Designing a minibinder against a Halolactibacillus halophilus protein

The target is the homeodomain-like domain-containing protein from Halolactibacillus halophilus.

Target sequence: MINMNDCIDSVRLFTEKEDIMIINFKYINGKKPKEIAKLMNRDEAQISNRIDALVSSNEWAKSLHVMQLKTKARVRELRNKKIIERHESGMSRHEISKELGIAKQTVTNVVMRWRNEKNLSES

Starting binder sequence: SSKLIINLIEDFVKKYPNKVEKYFKIKSSSKESKEEVDDKIFDLLLSMPKSARPIFVAFEDFLDEQ

The predicted pose of the binder on its target:
């Protein structure tokens, strides 16, 4: 349960300049909340909570977050395509894992999901 | 904030000239299949730090809009 006074106090603990620093550390420099807290001499939980708040309330943070989500989706899509192409060519899941340097469980999950989607679309 | 994204793209191009050059070589190849191009773009994307990857995708989108 979020206490409204705790929300208000959290916002007052960070200046606009500090918000910009947090956004840059998180999205431009790729730092984790623990690293950001250390660099800013702040509490890690307060940094994590502020990142979540900024993604909801700050248009620049939201834009960078969306860019990150799009990129993760693109990487996953390309990876999955490479896995399925090799599966369709007759490679075993173990061989695919070794060739692409991808965990065997990941290869299995991708192939199984693809089979399920293929079976549904063929009905 | 479009100006800020363009600044990030410009900084990316300055910081990773080898990645940019490789991207254009991949995209300019008329002899490769779409599959071969996609494989090369995937490898290029993974060759850069995780924090640079969203900016590379923004760079691609910027070029497509031109």
């Amino acid at each position: 349960m979020i206490n409204m006074n705790d929300c208000i106090d959290s916002v007052r603990l960070f200046t606009e300049k500090e918000d910009i620093m947090i956004i840059n550390f998180k999205y431009i420099n790729g730092k984790k909340p623990k690293e950001i807290a250390k660099l800013m001499n702040r509490d890690e939980a307060q940094i994590s909570n502020r990142i979540d708040a900024l993604v909801s309330s700050n248009e620049w943070a939201k834009s960078l977050h969306v860019m990150q989500l799009k990129t993760k989706a693109r990487v996953r899509e390309l990876r999955n395509k490479k896995i399925i192409e090799r599966h369709e060519s007759g490679m075993s899941r173990h061989e695919i894992s070794k060739e692409l340097g991808i965990a065997k469980q990941t290869v299995t999950n991708v192939v199984m999901r693809w089979r399920n989607e293929k079976n549904l679309s063929e009905s | 904030s479009s100006k800020l994204i363009i600044n990030l793209i410009e900084d990316f191009v300055k910081k990773y000239p080898n990645k940019v050059e490789k991207y254009f070589k991949i995209k300019s190849s008329s002899k490769e299949s779409k599959e071969e191009v996609d494989d090369k773009i995937f490898d290029l994307l993974l060759s850069m730090p995780k924090s640079a990857r969203p900016i590379f995708v923004a760079f691609e989108d910027f070029l497509d809009e031109q």

Every structure and binding outcome described here is a computational prediction rather than a measurement.

1. The first variant changes the binder's Phe42 to Met and Pro54 to Gln, and is predicted to be severely damaging relative to the starting design, the initial reference. In helix 3, Phe42 lies against the target's Val75, Leu78, Arg79 and Lys82; in helix 4, Pro54 meets the target's Met67, Gln68 and Thr71. The variant cannot be placed reliably on the target. Both mutations replace rigid rings with flexible chains, which may loosen the fit, but their effects cannot be separated.

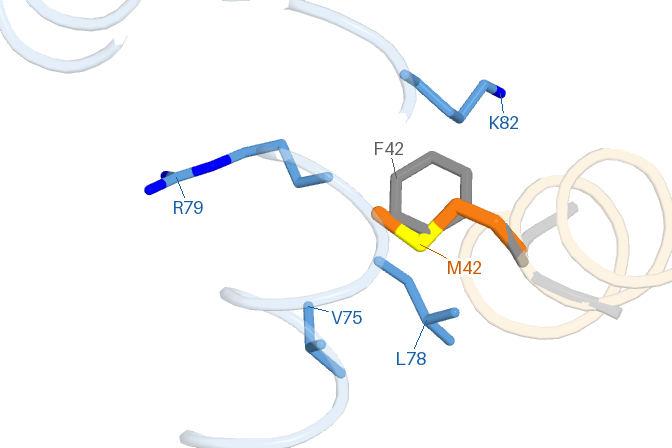
Phe42 to Met beside the target's Val75, Leu78, Arg79 and Lys82, with the old side chain gray, the new one orange and target residues blue. Each close-up shows one of several predicted models, with close polar atoms joined by dashes; the text follows the consensus of the predictions, so the two can differ.

2. Leu4 to Tyr, combined with Asp39 to Glu, is also predicted to be very damaging. Leu4, in helix 1, rests on the target's Trp60, while Asp39, in helix 3, forms salt bridges with the target's Lys82 and Arg86 near the like-charged Glu85. Tyrosine adds bulk and glutamate extends the charge's reach. Either could disturb the fit, and no dependable binding arrangement emerges.

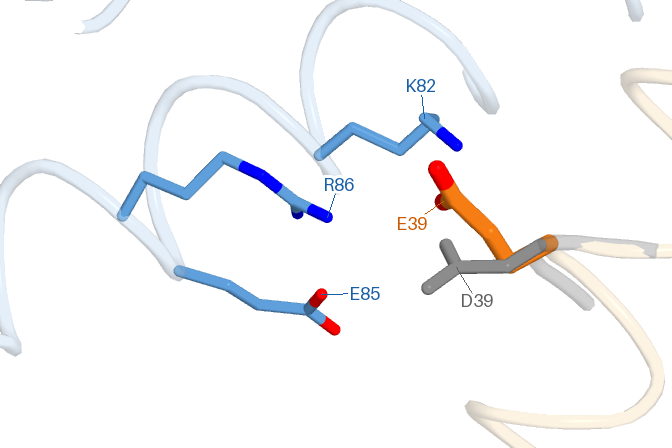
Asp39 to Glu, overlaid on the reference pose, near the target's Lys82, Glu85 and Arg86.

3. Changing Ser1 to Asp is predicted to be damaging. This loop residue at the binder's N-terminus only grazes the target's Trp60, and with aspartate the binder's position becomes uncertain. A negative charge may be unwelcome here, although so slight a contact explains little.

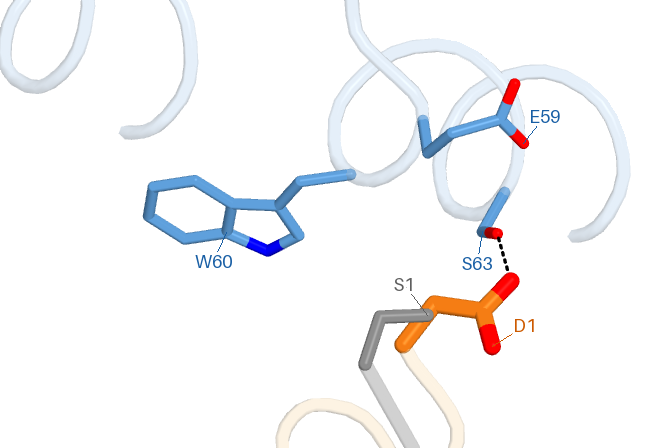
Ser1 to Asp near the target's Glu59, Trp60 and Ser63.

4. Together, Leu8 to Trp and Glu35 to Arg are predicted to be highly damaging. Leu8, in helix 1, makes hydrophobic contact with the target's Ile28 and Trp60, and Glu35, in helix 3, sits against the target's Glu85. Arginine could in principle relieve that repulsion, while tryptophan could crowd the leucine's site. With no reliable model of the complex, neither idea can be checked.

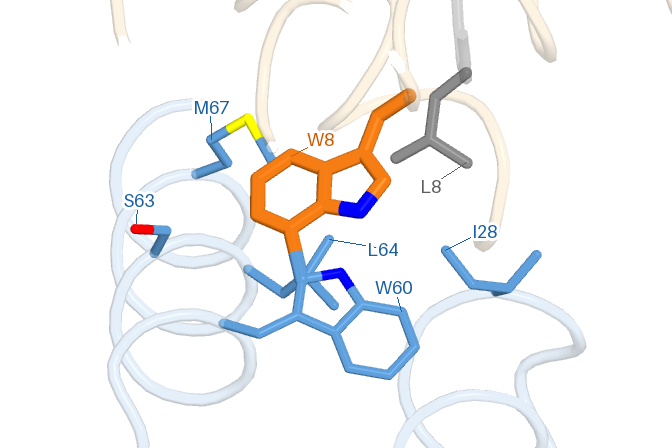
Leu8 to Trp among the target's Ile28, Trp60, Ser63, Leu64 and Met67.

5. Ser51 to Asn is predicted to be tolerated, with no real change. The serine, in helix 4, skims the target from Tyr27 to Gly30. Asparagine reaches further, touching Asn29 and hydrogen bonding to the backbone of Ile28. A surface hydrogen bond often just replaces one to water, which may be why it brings no gain. The starting design remains the reference.

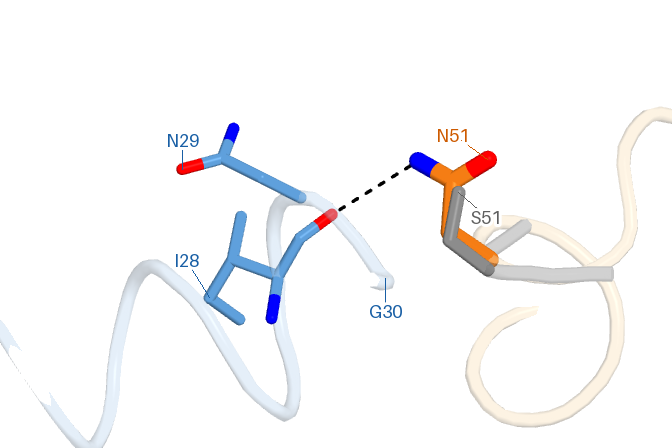
Ser51 to Asn beside the target's Ile28, Asn29 and Gly30.

6. For Ile41 to Asp, the predicted effect is severely damaging. Ile41, in helix 3, has only marginal contact with the target's Arg74, yet the variant finds no convincing position on the target. The isoleucine may mainly support the binder's own hydrophobic packing, where a charge would be costly.

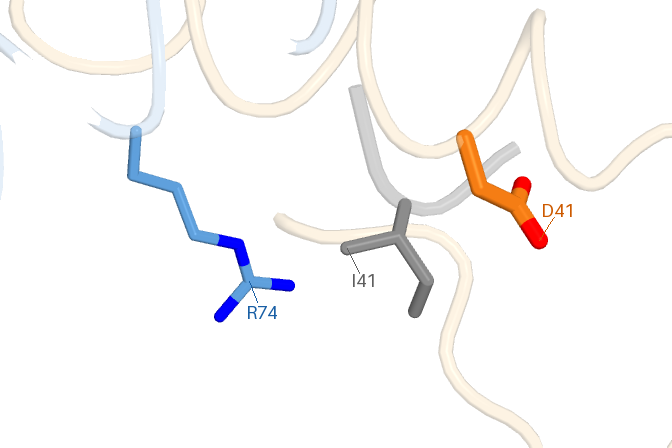
Ile41 to Asp, overlaid on the reference pose, near the target's Arg74.

7. Leu4 to Arg is predicted to be strongly advantageous. Both side chains lie against the target's Trp60, so the contact partner alone does not explain the gain. Arginine can lay its long chain and flat, positive guanidinium group over an aromatic ring, and such a cation–π interaction is a plausible reason. This variant becomes the reference.

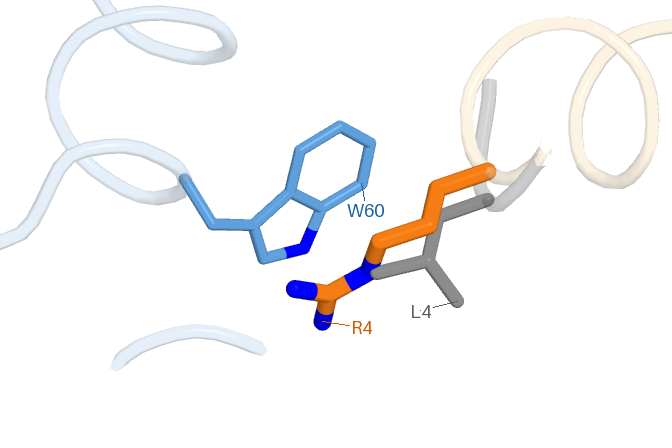
Leu4 to Arg against the target's Trp60.

8. Replacing Phe42 with Ile is predicted to be very damaging. Phenylalanine spans the target's Val75, Leu78, Arg79 and Lys82, whereas isoleucine keeps only Leu78. Neighboring contacts shift too: the binder's Leu46 reaches Val75 and Leu78, and Asp39 pairs with Lys81, while Glu35 leaves Glu85, Asp38 leaves Leu78 and Lys34 no longer sits near Lys81. These changes do not compensate, suggesting that a short, branched side chain cannot cover this patch as a ring does.

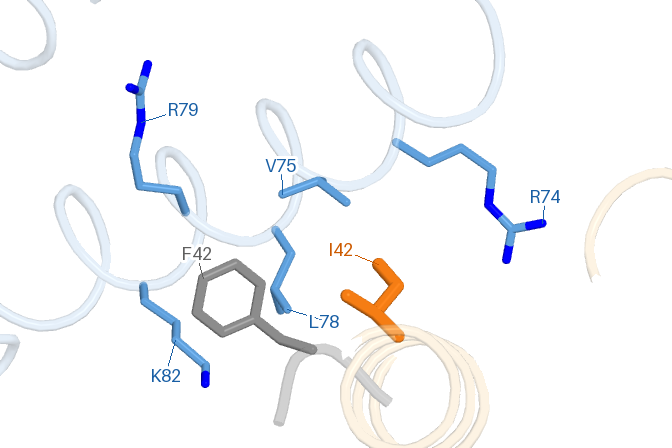
Phe42 to Ile near the target's Arg74, Val75, Leu78, Arg79 and Lys82.

9. Arg4 to Ile is predicted to be highly damaging. The reference holds arginine against the target's Trp60, but with isoleucine the complex is no longer modelled reliably. Since leucine also fares worse than arginine, hydrophobicity alone seems insufficient here; reach and positive charge probably matter.

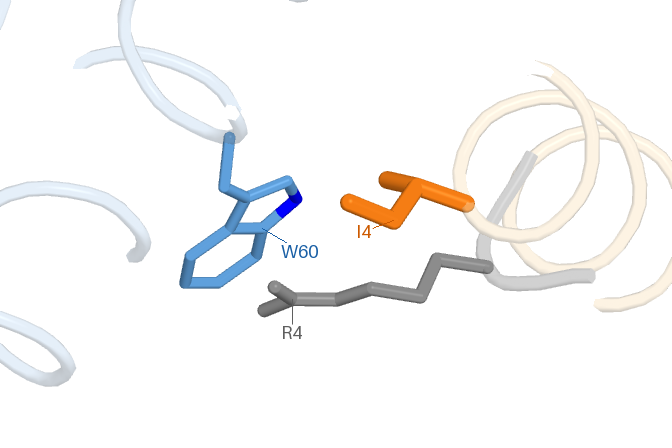
Arg4 to Ile beside the target's Trp60.

10. The mutation Ile41 to Ser is predicted to be severely damaging. In the current reference, Ile41 only brushes the target's Arg74 and Leu78, and the serine variant has no dependable placement. Serine is uncharged, so the problem it shares with aspartate is probably the loss of hydrophobic bulk.

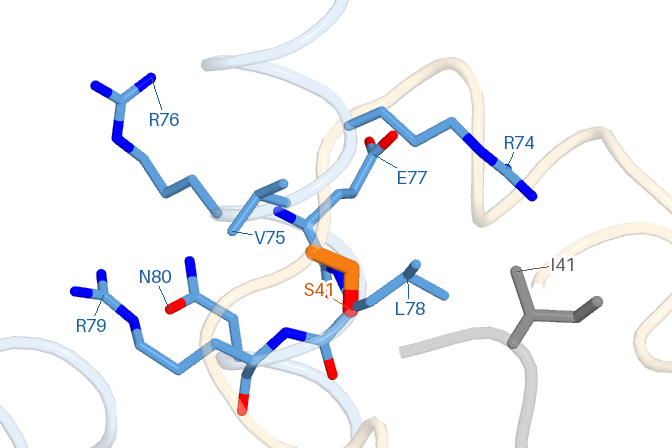
Ile41 to Ser, overlaid on the reference pose, near the target's Arg74, Val75 and Leu78.

11. With Phe42 to Tyr, the change is predicted to be advantageous. Tyrosine retains contact with the target's Leu78, Arg79 and Lys82, though not Val75, and the like-charge pairing of the binder's Glu35 with Glu85 disappears. The ring preserves most of the coverage that isoleucine loses, and its hydroxyl may suit the charged surroundings, although no new hydrogen bond is seen. The new reference carries Arg4 and Tyr42.

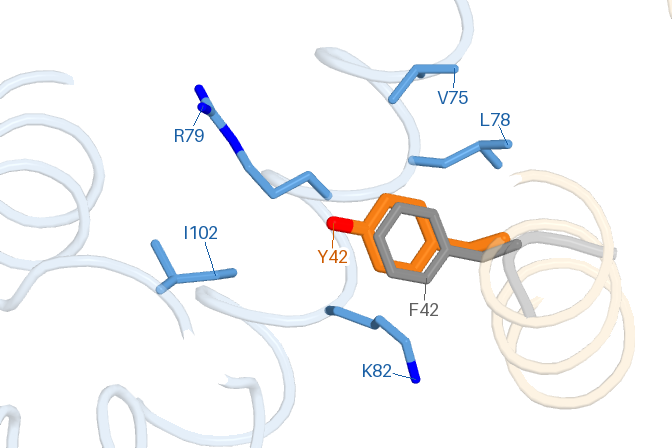
Phe42 to Tyr among the target's Val75, Leu78, Arg79, Lys82 and Ile102.

12. Asp39 to Ser and Ser51 to His are jointly predicted to be advantageous. Ser39 gives up the salt bridges with the target's Lys82 and Arg86, but hydrogen bonds to Lys82 and removes a negative charge near Glu85. His51 turns a glancing contact into fuller contact with the target's Asn29 and Gly30. Less repulsion, better packing or both could be responsible, so neither mutation can take the credit alone. Both join the reference.

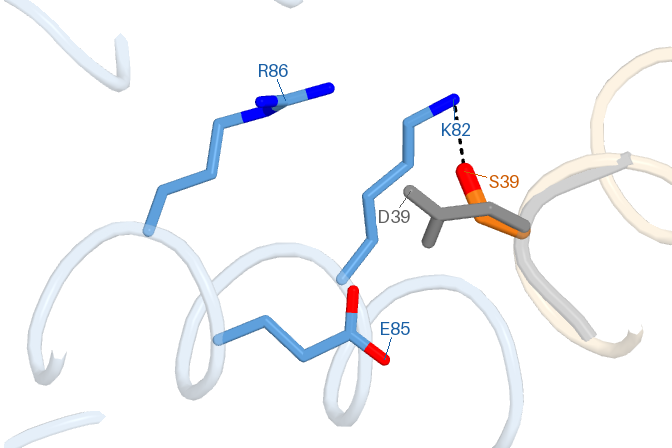
Asp39 to Ser near the target's Lys82, Glu85 and Arg86.

13. Lys34 to Ser is predicted to be tolerated, leaving the design about level with the reference. The lysine, in helix 3, lies near the target's like-charged Lys81, while serine makes no consistent contact. Flexible surface lysines can move apart, so the repulsion may cost little to begin with. Lys34 stays.

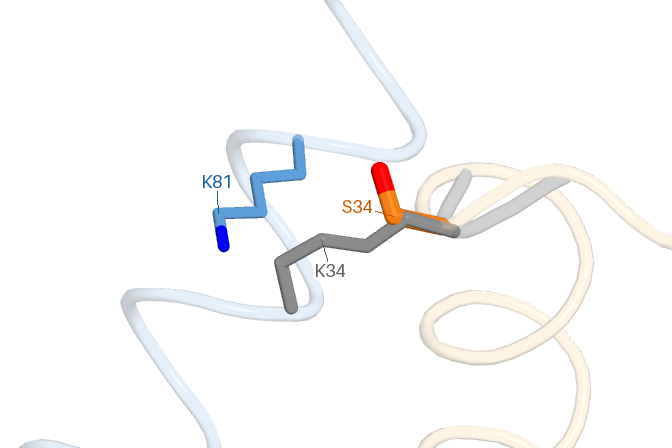
Lys34 to Ser near the target's Lys81.

14. A variant carrying Arg4 to Tyr and Val57 to Thr is predicted to be damaging. Tyr4 still lies against the target's Trp60, but without a positive charge. In helix 4, Val57 contacts the target's Thr71 and Arg74, whereas the similarly shaped threonine instead hydrogen bonds to Thr71. The binder's Ile5 also loses contact with the target's Met67. The new bond evidently does not offset the losses, though either mutation could be responsible.

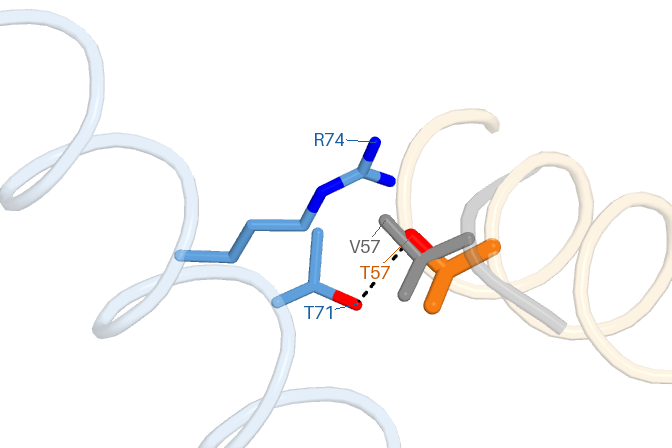
Val57 to Thr beside the target's Thr71 and Arg74.

15. Pairing Leu46 to Thr with Pro54 to Arg is predicted to be damaging. Neither residue at position 46, in helix 3, touches the target consistently. Arg54 keeps proline's contacts with the target's Gln68 and Thr71 and adds hydrogen bonds to Gln68 and the Tyr27 backbone, but loses Met67. The salt bridge between the binder's Asp61 and the target's Lys70 also goes. The longer side chain may displace helix 4, or threonine may weaken helix 3.

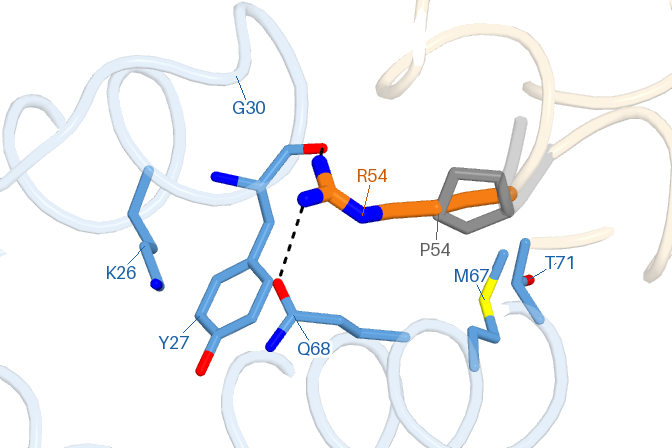
Pro54 to Arg among the target's Tyr27, Met67, Gln68 and Thr71.

16. Ser1 to Lys is predicted to be tolerated, with neither gain nor loss. The faint contact with the target's Trp60 gives way to no lasting contact at all. Lysine presumably points into solvent, so the harm from aspartate does not imply a benefit from the opposite charge. The reference keeps Ser1.

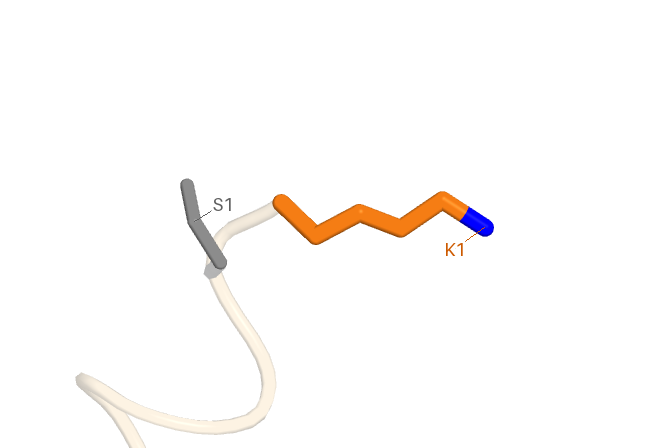
Ser1 to Lys, with no target residue close enough to be drawn.

17. Changing Leu46 to Tyr is predicted to be damaging. Leucine has no persistent contact with the target, whereas tyrosine reaches its Val75. The added contact does not explain the decline; perhaps the larger ring disturbs the packing around it.

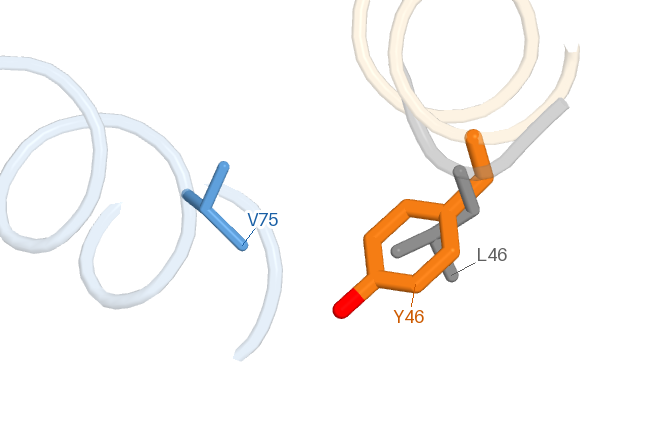
Leu46 to Tyr beside the target's Val75.

18. Ile41 to Val is predicted to be tolerated, making little difference. Both residues just graze the target's Arg74 and Leu78. Unlike aspartate and serine, valine remains branched and hydrophobic, supporting the idea that this position needs nonpolar packing more than a particular target contact. The reference is unchanged.

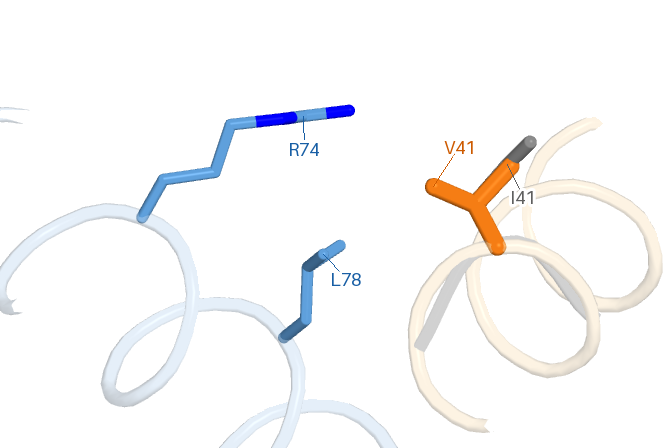
Ile41 to Val near the target's Arg74 and Leu78.

The best design overall is variant 12, which carries Leu4 to Arg, Asp39 to Ser, Phe42 to Tyr and Ser51 to His. It is predicted to be far better than the starting design, and its interface is modelled with confidence.

Final binder sequence: SSKRIINLIEDFVKKYPNKVEKYFKIKSSSKESKEEVDSKIYDLLLSMPKHARPIFVAFEDFLDEQ

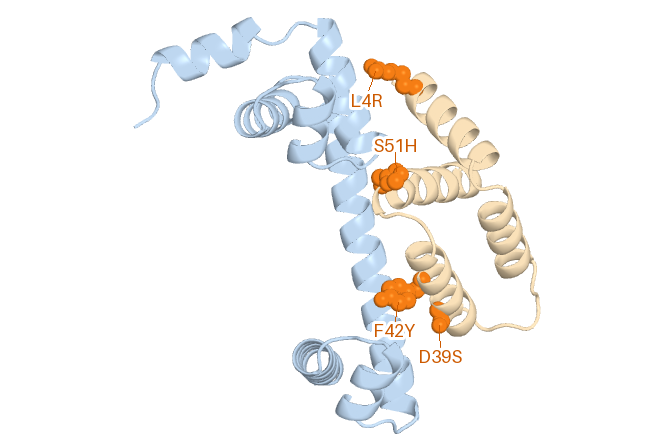
The final complex, with the target pale blue, the binder pale orange and the side chains that differ from the start as orange spheres.

The predictions favor a binder that engages this target with three helices. On helix 1, they favor arginine at position 4 against the target's Trp60, supported by the hydrophobic Ile5 and Leu8, which also reach Met67 and Ile28, respectively. On helix 3, they favor an aromatic ring at position 42, preferably tyrosine, across the target's Leu78, Arg79 and Lys82, with isoleucine or valine at position 41. Ser39 and His51 are favored as a pair, offering a neutral hydrogen bond to Lys82 and a ring against Asn29 and Gly30.

On helix 4, the best model keeps the compact, nonpolar Pro54 and Val57 around the target's Thr71, although neither is changed in isolation. The binder's acidic Asp38, Asp43, Glu60 and Asp61 pair with the target's Lys81, Lys82, Arg74 and Lys70, respectively, though their individual importance is untested.

The predictions disfavor isoleucine at positions 4 and 42, small polar or acidic residues at 41, aspartate at 1 and tyrosine at 46. They also caution against judging a mutation by its new contacts, since an extra hydrogen bond or one less like-charge pair need not improve predicted binding.